Client: Which residue stands out at this site?

Consultant: A valine on a target helix, surrounded by a tryptophan, a leucine and a phenylalanine from the starting nanobody.

Client: The target is an HTH merR-type domain-containing protein from Alphaproteobacteria, possibly one domain of it: MKIGAVAEALGMPSSTIRYYERVGLIEPIGRVAGRREFDEQSILTLRFLKLAQSAGFALSEIRQLLNIGFGEERQNNDWLVFLQNKRIAVKAQMEDLRHMDEMLKKFEGCNCATLSECMSGSSVK

The starting nanobody is: QVQLQESGGGLVQAGGSLRLSCAASGGTDSIWMMAWFRQAPGKAREFAAGILASNGKTDYEDSVKGRFTISRDNAKNTMYLQMNSLKPEDTAVYYCAALDPSNTNLDDFEGAFAYWGKGTQVTVSS

The predicted pose of the binder on its target:
Amino acid sequence: MKIGAVAEALGMPSSTIRYYERVGLIEPIGRVAGRREFDEQSILTLRFLKLAQSAGFALSEIRQLLNIGFGEERQNNDWLVFLQNKRIAVKAQMEDLRHMDEMLKKFEGCNCATLSECMSGSSVK
Amino acid sequence: QVQLQESGGGLVQAGGSLRLSCAASGGTDSIWMMAWFRQAPGKAREFAAGILASNGKTDYEDSVKGRFTISRDNAKNTMYLQMNSLKPEDTAVYYCAALDPSNTNLDDFEGAFAYWGKGTQVTVSS
Repeated sequence: MKIGAVAEALGMPSSTIRYYERVGLIEPIGRVAGRREFDEQSILTLRFLKLAQSAGFALSEIRQLLNIGFGEERQNNDWLVFLQNKRIAVKAQMEDLRHMDEMLKKFEGCNCATLSECMSGSSVK
Repeated sequence: QVQLQESGGGLVQAGGSLRLSCAASGGTDSIWMMAWFRQAPGKAREFAAGILASNGKTDYEDSVKGRFTISRDNAKNTMYLQMNSLKPEDTAVYYCAALDPSNTNLDDFEGAFAYWGKGTQVTVSS
């Protein structure tokens, strides 16, 4: 699958795919007619990278997950601690997003001029 | 805190060669990637060449591929850029940069480089 088609299918700019290639997170399987080609494994990795980017993961954390999550290599107890810590961080983000959704719902019903008015609950209901 | 210092810039005739050096110091054990960027007069800074710390894999911008060779001496914490067959369009300030593995900027490649040298001028006369 060519880089332009991958970018469209994943909703990811080609420049971001190029970035991931340059830093060694993905590798095309080769070139066809001078253009980069990506296999199903690379596309799966890119889907993971999109999620990891949205969750604010660092490059080092992504490397740890790629070395184990798709290669099915067992690690020592440090891998499990890493996963547990990342799950805790991800769950905290989910809770923050849940709170934001509740606030946006209040804003839909708010006839307020400013954020401060909406947050205080002083606006017309 | 990683510190980077470039050297080896100068004036050279078209077709000539230069070798740039970038000495890295201070906390270099966790560098993910080192790279050379360049900025020609009146233009945006652009990637020229990079080398991964983990396996030494190199990448080059198309305009320099086959003419430039990036290398790294891990014992000296020094990166090199061998520039052959230089052209007037290679005239630029060349910057050494380093990417930190703690970086979370995954959609802006140049913006992911936290450490930069001051740059060294390369001028290629016709």

Consultant: Numbering runs sequentially along each chain, not by an antibody scheme. All structures and binding changes here are computed, and none is confirmed by measurement. Each variant is built on and compared with the reference, the best design so far.

Client: What does L52G+F109I do? Binder L52, in CDR2, rests on that valine, V23, while F109, in CDR3, lies against target Y19, R22 and V23.

Consultant: The pair is predicted to be strongly deleterious. No reliable bound arrangement emerges, so new contacts cannot be read. Shrinking both side chains probably strips V23 of hydrophobic cover.

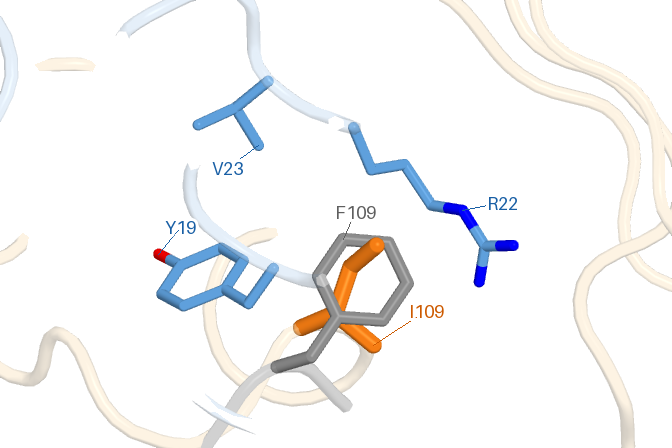
Binder edit F109I beside target Y19, R22 and V23, with the old side chain gray, the new one orange and target residues blue. Throughout, dashed lines are the polar contacts of just the one model drawn; some don't hold up in repeat predictions, and the text doesn't count them.

Client: And S54F? This CDR2 serine has no consistent contact with the target.

Consultant: It is predicted to be beneficial and becomes the reference. The ring reaches target R63 and I68, probably burying the isoleucine and the arginine's hydrocarbon stem, which serine is too short to cover.

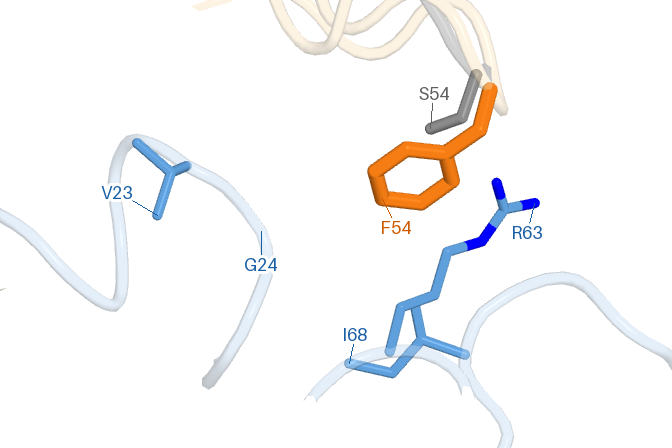
S54F with target V23, G24, R63 and I68.

Client: What about L52N, replacing the leucine on target V23?

Consultant: The prediction is deleterious. Asparagine hydrogen-bonds to the V23 backbone, and binder W32 gains contact with that valine. Apparently these do not repay the loss of leucine's nonpolar surface.

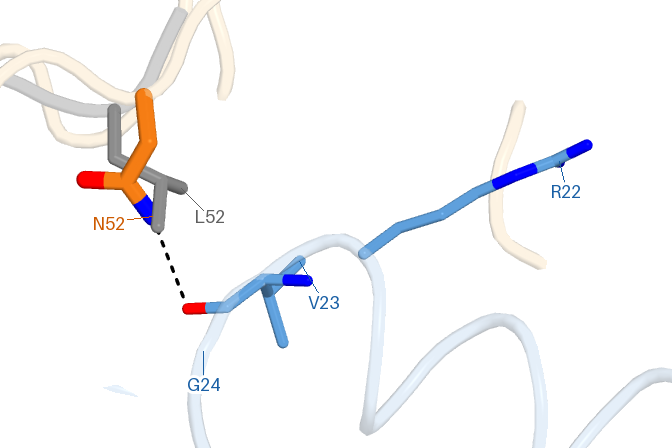
L52N with target R22, V23 and G24.

Client: In CDR3, D107 touches and hydrogen-bonds to target Q53. How does D107Y fare?

Consultant: It is predicted to be neutral, so the aspartate stays. Tyrosine makes both of the same contacts, suggesting that the negative charge is dispensable and the ring adds little.

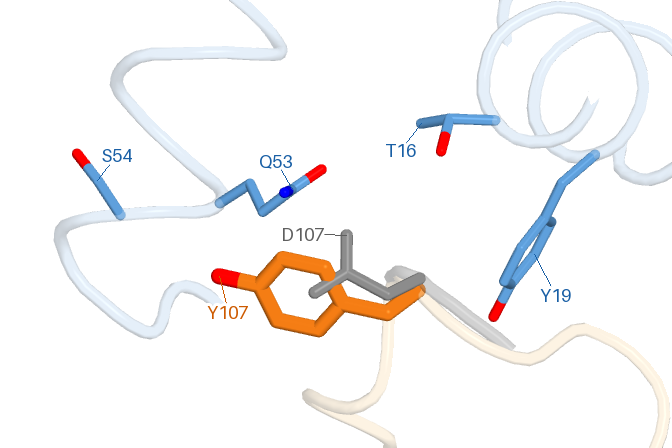
D107Y with target T16, Y19, Q53 and S54.

Client: How about F54L+T104S? Binder F54 covers target R63 and I68, and T104, in CDR3, sits on the target loop of G56, F57 and A58.

Consultant: Together they are predicted to be deleterious. Leucine finds no lasting contact, serine keeps only A58, and binder N103 loses its hydrogen bond to target Y19. Both smaller side chains cover less surface, so either could be responsible.

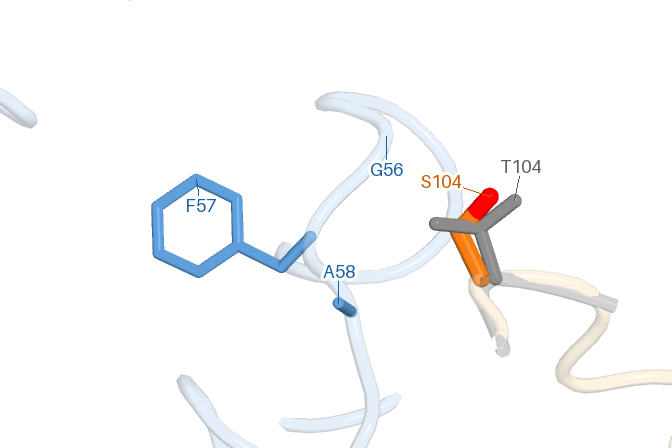
T104S with target G56, F57 and A58.

Client: And T104P+L106I? Besides the threonine on that loop, this changes binder L106, which contacts target Y20, Q53 and L59 and hydrogen-bonds to Y20 through its backbone.

Consultant: A strongly deleterious effect is predicted. Proline only grazes the loop, and isoleucine keeps Q53 and L59 and reaches I62 but loses Y20. Binder N103 and N105 also lose their hydrogen bonds to target Y19. Proline's rigidity or isoleucine's branching near the backbone may distort CDR3.

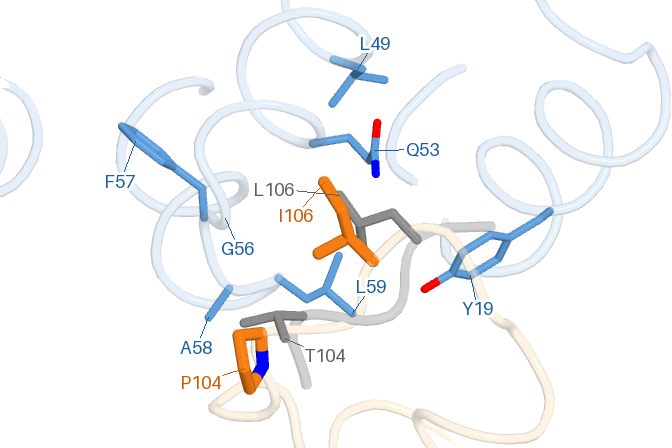
T104P+L106I with target Y19, Q53, G56, F57, A58 and L59.

Client: F54A+F109L replaces two binder rings, one on target R63 and I68, the other on Y19, R22 and V23. What happens?

Consultant: This variant is predicted to be deleterious. Alanine hardly reaches R63 and leucine holds only Y19, although binder M33 gains contact with target V23. The flat rings probably span surfaces that these smaller groups cannot.

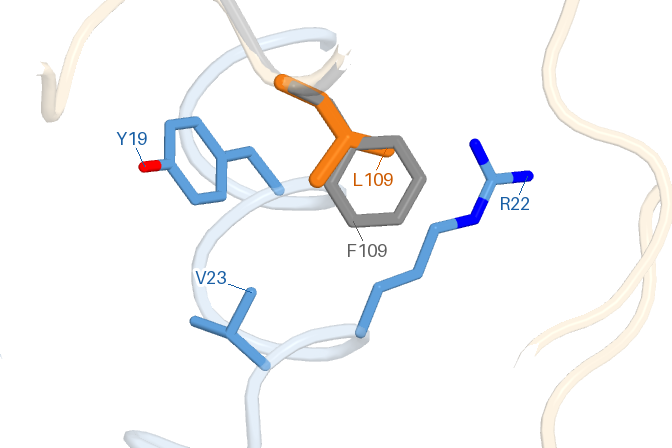
F109L with target Y19, R22 and V23.

Client: What if the binder's leucine on target V23 changes through L52Y?

Consultant: That is predicted to be strongly deleterious, with no dependable model of the complex. Contacts cannot explain it, but tyrosine may be too bulky. Alongside the glycine and asparagine variants, this suggests a place for a medium-sized hydrophobic side chain.

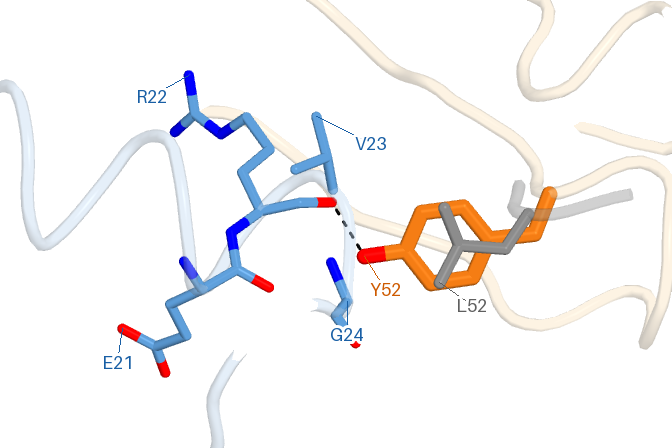
L52Y with target E21, R22, V23 and G24.

Client: What of T104W+D107T? The binder's threonine lies on target G56 through A58, and its aspartate bonds to Q53.

Consultant: The combination comes out as deleterious in the prediction. Tryptophan leaves the loop for target L59, and T107 merely brushes Y19 and Q53. Binder P101 gains contact with L59, but L99 loses it, and N103 loses its hydrogen bonds to both Y19 and L59. The large ring may be displacing its neighbours.

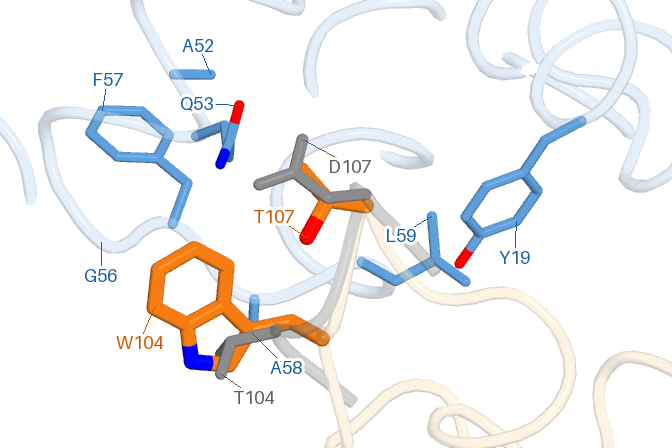
T104W+D107T with target Y19, Q53, G56, F57, A58 and L59.

Client: And F54E+F109Y, at the phenylalanines facing target R63 and I68, and Y19, R22 and V23, respectively?

Consultant: The predicted effect is strongly deleterious. Glutamate forms a salt bridge with R63 but gives up I68, tyrosine keeps Y19 and R22 but loses V23, and binder L106 loses its backbone bond to target Y20. An exposed charge pair seems poor compensation for the lost nonpolar contacts, though the edits cannot be separated.

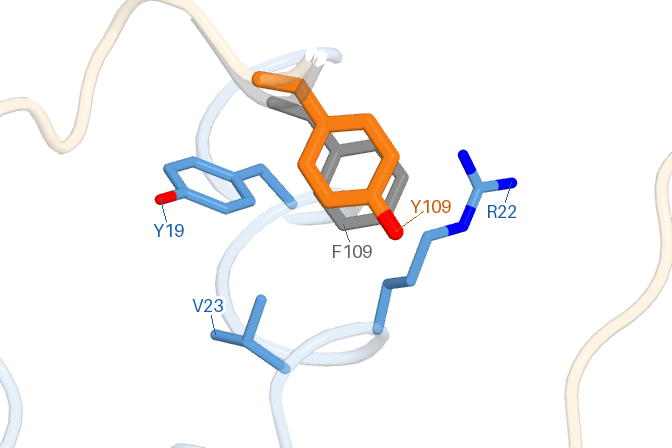
F109Y with target Y19, R22 and V23.

Client: What does A53S+F54S do? Binder A53 has no regular target contact, while F54 lies on R63 and I68.

Consultant: It is predicted to be deleterious. Binder S53 still engages nothing, S54 scarcely meets target R63, and L99 comes off target L59. Losing the ring is the likely cause, since this reverses the edit that was favored on its own.

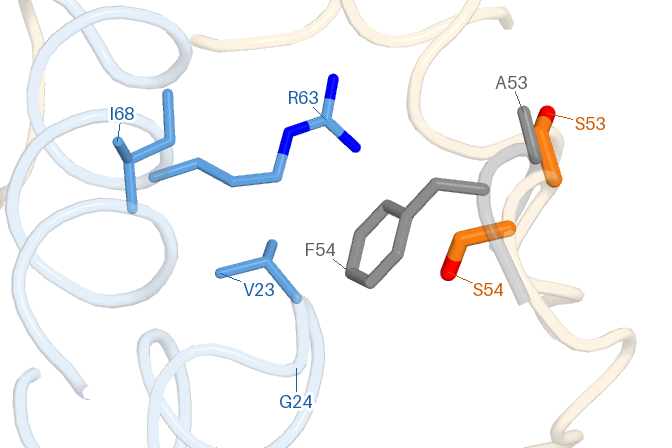
A53S+F54S with target V23, G24, R63 and I68.

Client: Consider L99I+T104K. In CDR3, L99 touches target L59, and T104 covers G56, F57 and A58.

Consultant: Here the prediction is neutral, and the reference stands. Isoleucine only skims target V23 and L59, but binder N103 now leans on L59, perhaps compensating. Lysine keeps G56 and A58, plausibly through its hydrocarbon stem.

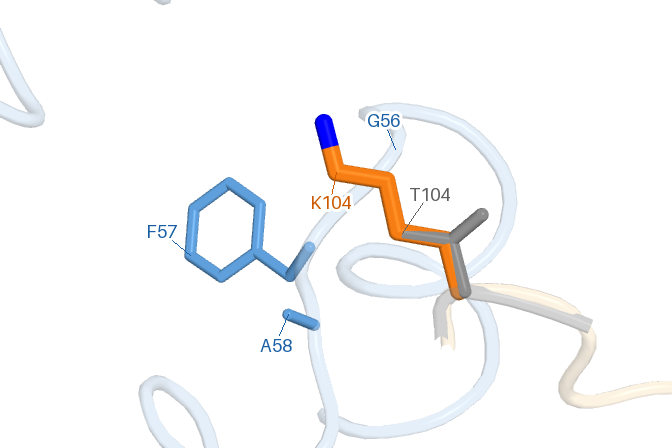
T104K with target G56, F57 and A58.

Client: And T104M alone, on the same three target residues?

Consultant: Methionine is predicted to be deleterious. It retains only A58, and binder L99 loses target L59. Across the variants at 104, covering G56 along with A58 seems to matter more than hydrophobicity, though the contacts do not explain why lysine manages this and methionine does not.

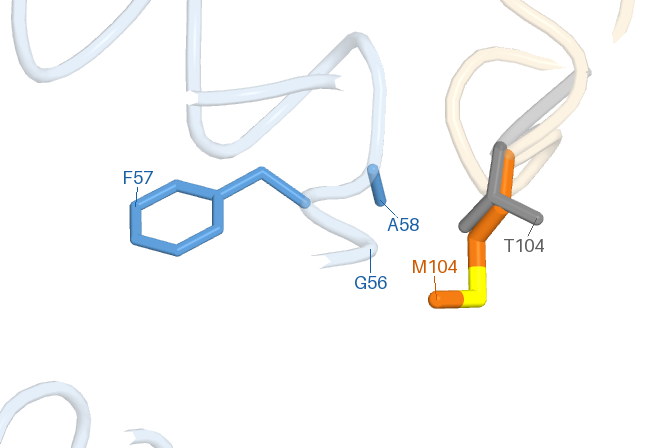
T104M with target G56, F57 and A58.

Client: How does P101A+N103T fare? In CDR3, P101 touches target S60 and makes backbone hydrogen bonds with L59 and S60. N103 bonds to Y19 and, backbone to backbone, to L59.

Consultant: This pair is predicted to be beneficial, making it the new reference. The backbone pairing survives, alanine's backbone makes a further bond to S60, and threonine adds packing against L59. The bond from 103 to Y19 disappears, as does binder F54's contact with target I68. A closer fit around L59 and S60 may outweigh those losses, but neither edit can be credited alone.

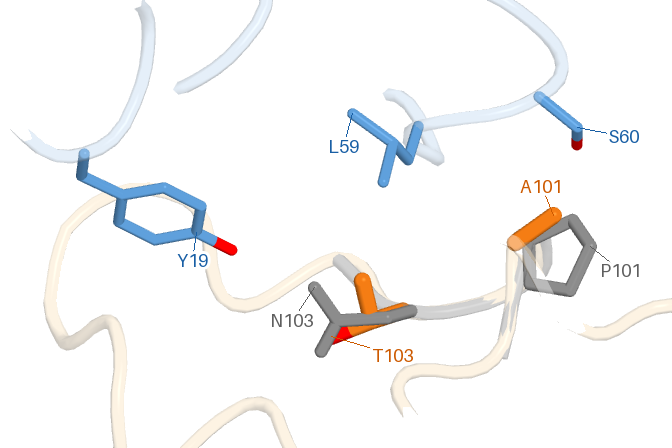
P101A+N103T with target Y19, L59 and S60.

Client: What about N105R+D107E? Binder N105 bonds to target Y19 through its backbone, and D107 now only grazes T16, Y19 and Q53.

Consultant: They are predicted to be neutral and are not kept. Arginine preserves the Y19 bond, which needs no particular side chain. The longer glutamate touches and hydrogen-bonds to Q53, while binder L106 loses a contact with target I62, so gain and loss may cancel.

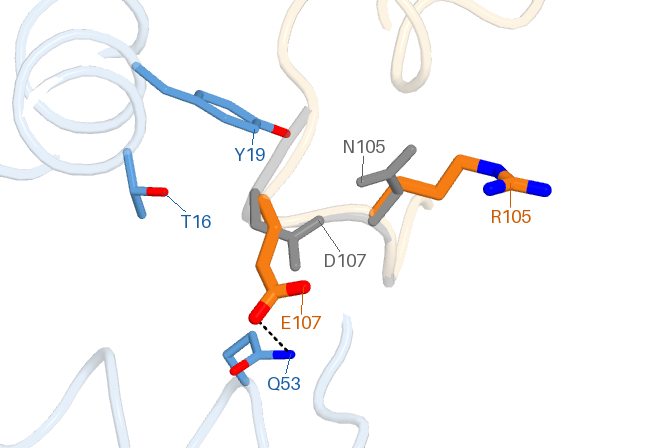
N105R+D107E with target T16, Y19 and Q53.

Client: In CDR2, K57 forms a salt bridge with target E27. What does K57R do?

Consultant: The predicted effect is neutral, so lysine remains. Arginine drops the bridge and lightly brushes target E21 and G24, while binder F54 regains target I68. Either the bridge is worth little or the regained contact offsets it.

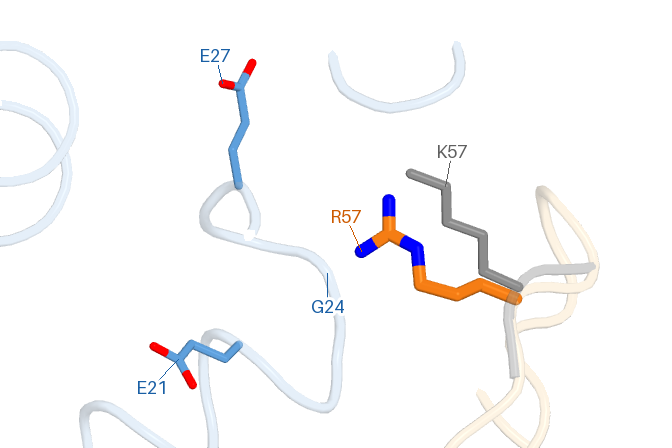
K57R with target E21, G24 and E27.

Client: And W32Y+D107N? In CDR1, W32 hydrogen-bonds to the target's V23 backbone and contacts L25, L59 and R63. D107 makes only glancing contact with T16, Y19 and Q53.

Consultant: These edits are predicted to be beneficial and join the reference. Tyrosine keeps the hydrogen bond, L59 and R63, and trades L25 for V23. Asparagine settles against Q53, and binder F54 gains target I68 and G69. The smaller ring may let F54 seat more fully, though the uncharged amide could also contribute.

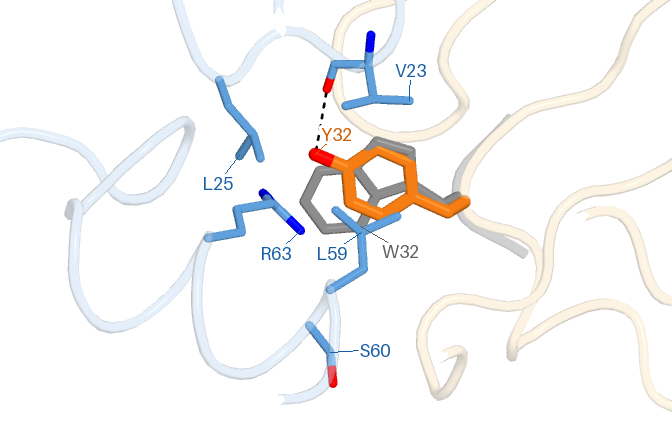
W32Y with target V23, L25, L59, S60 and R63.

Client: Which design is best overall?

Consultant: The one carrying W32Y+S54F+P101A+N103T+D107N, predicted to bind far better than the start: QVQLQESGGGLVQAGGSLRLSCAASGGTDSIYMMAWFRQAPGKAREFAAGILAFNGKTDYEDSVKGRFTISRDNAKNTMYLQMNSLKPEDTAVYYCAALDASTTNLNDFEGAFAYWGKGTQVTVSS

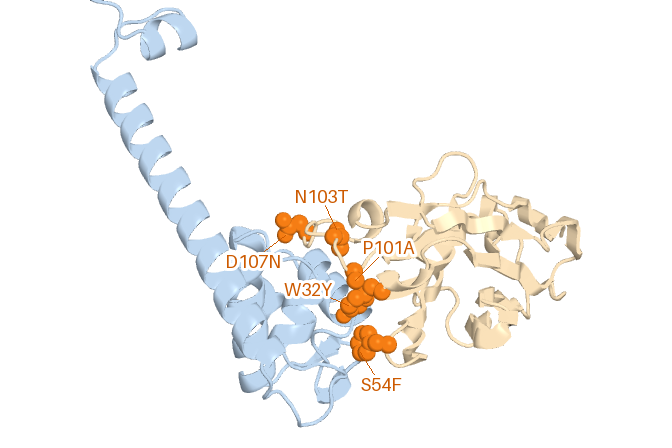
The whole final complex, target pale blue and binder pale orange, with side chains that differ from the start as orange spheres.

Client: So what does this target want from a binder?

Consultant: The predictions favor nonpolar cover for target V23, from leucine at binder 52, phenylalanine at 109 and an aromatic at 32 that also hydrogen-bonds to the valine's backbone. They favor phenylalanine at 54, across target R63, I68 and G69.

In CDR3, they favor alanine at 101 together with threonine at 103, bonding through their backbones to target S60 and L59. Threonine at 104 suits the target's G56 loop, while leucine at 106 fits among Y20, Q53 and L59. Binder positions 57, 105 and 107 look more tolerant. The framework's F47, D59 and E61 engage target R22 in both the starting and final designs, but no variant tests them.

The predictions argue against shrinking or enlarging binder 52 or making it polar, and against methionine at 104. From paired edits, and so less certainly, they also discourage replacing either phenylalanine at 54 or 109, putting proline or tryptophan at 104, and trading hydrophobic contact for an exposed salt bridge.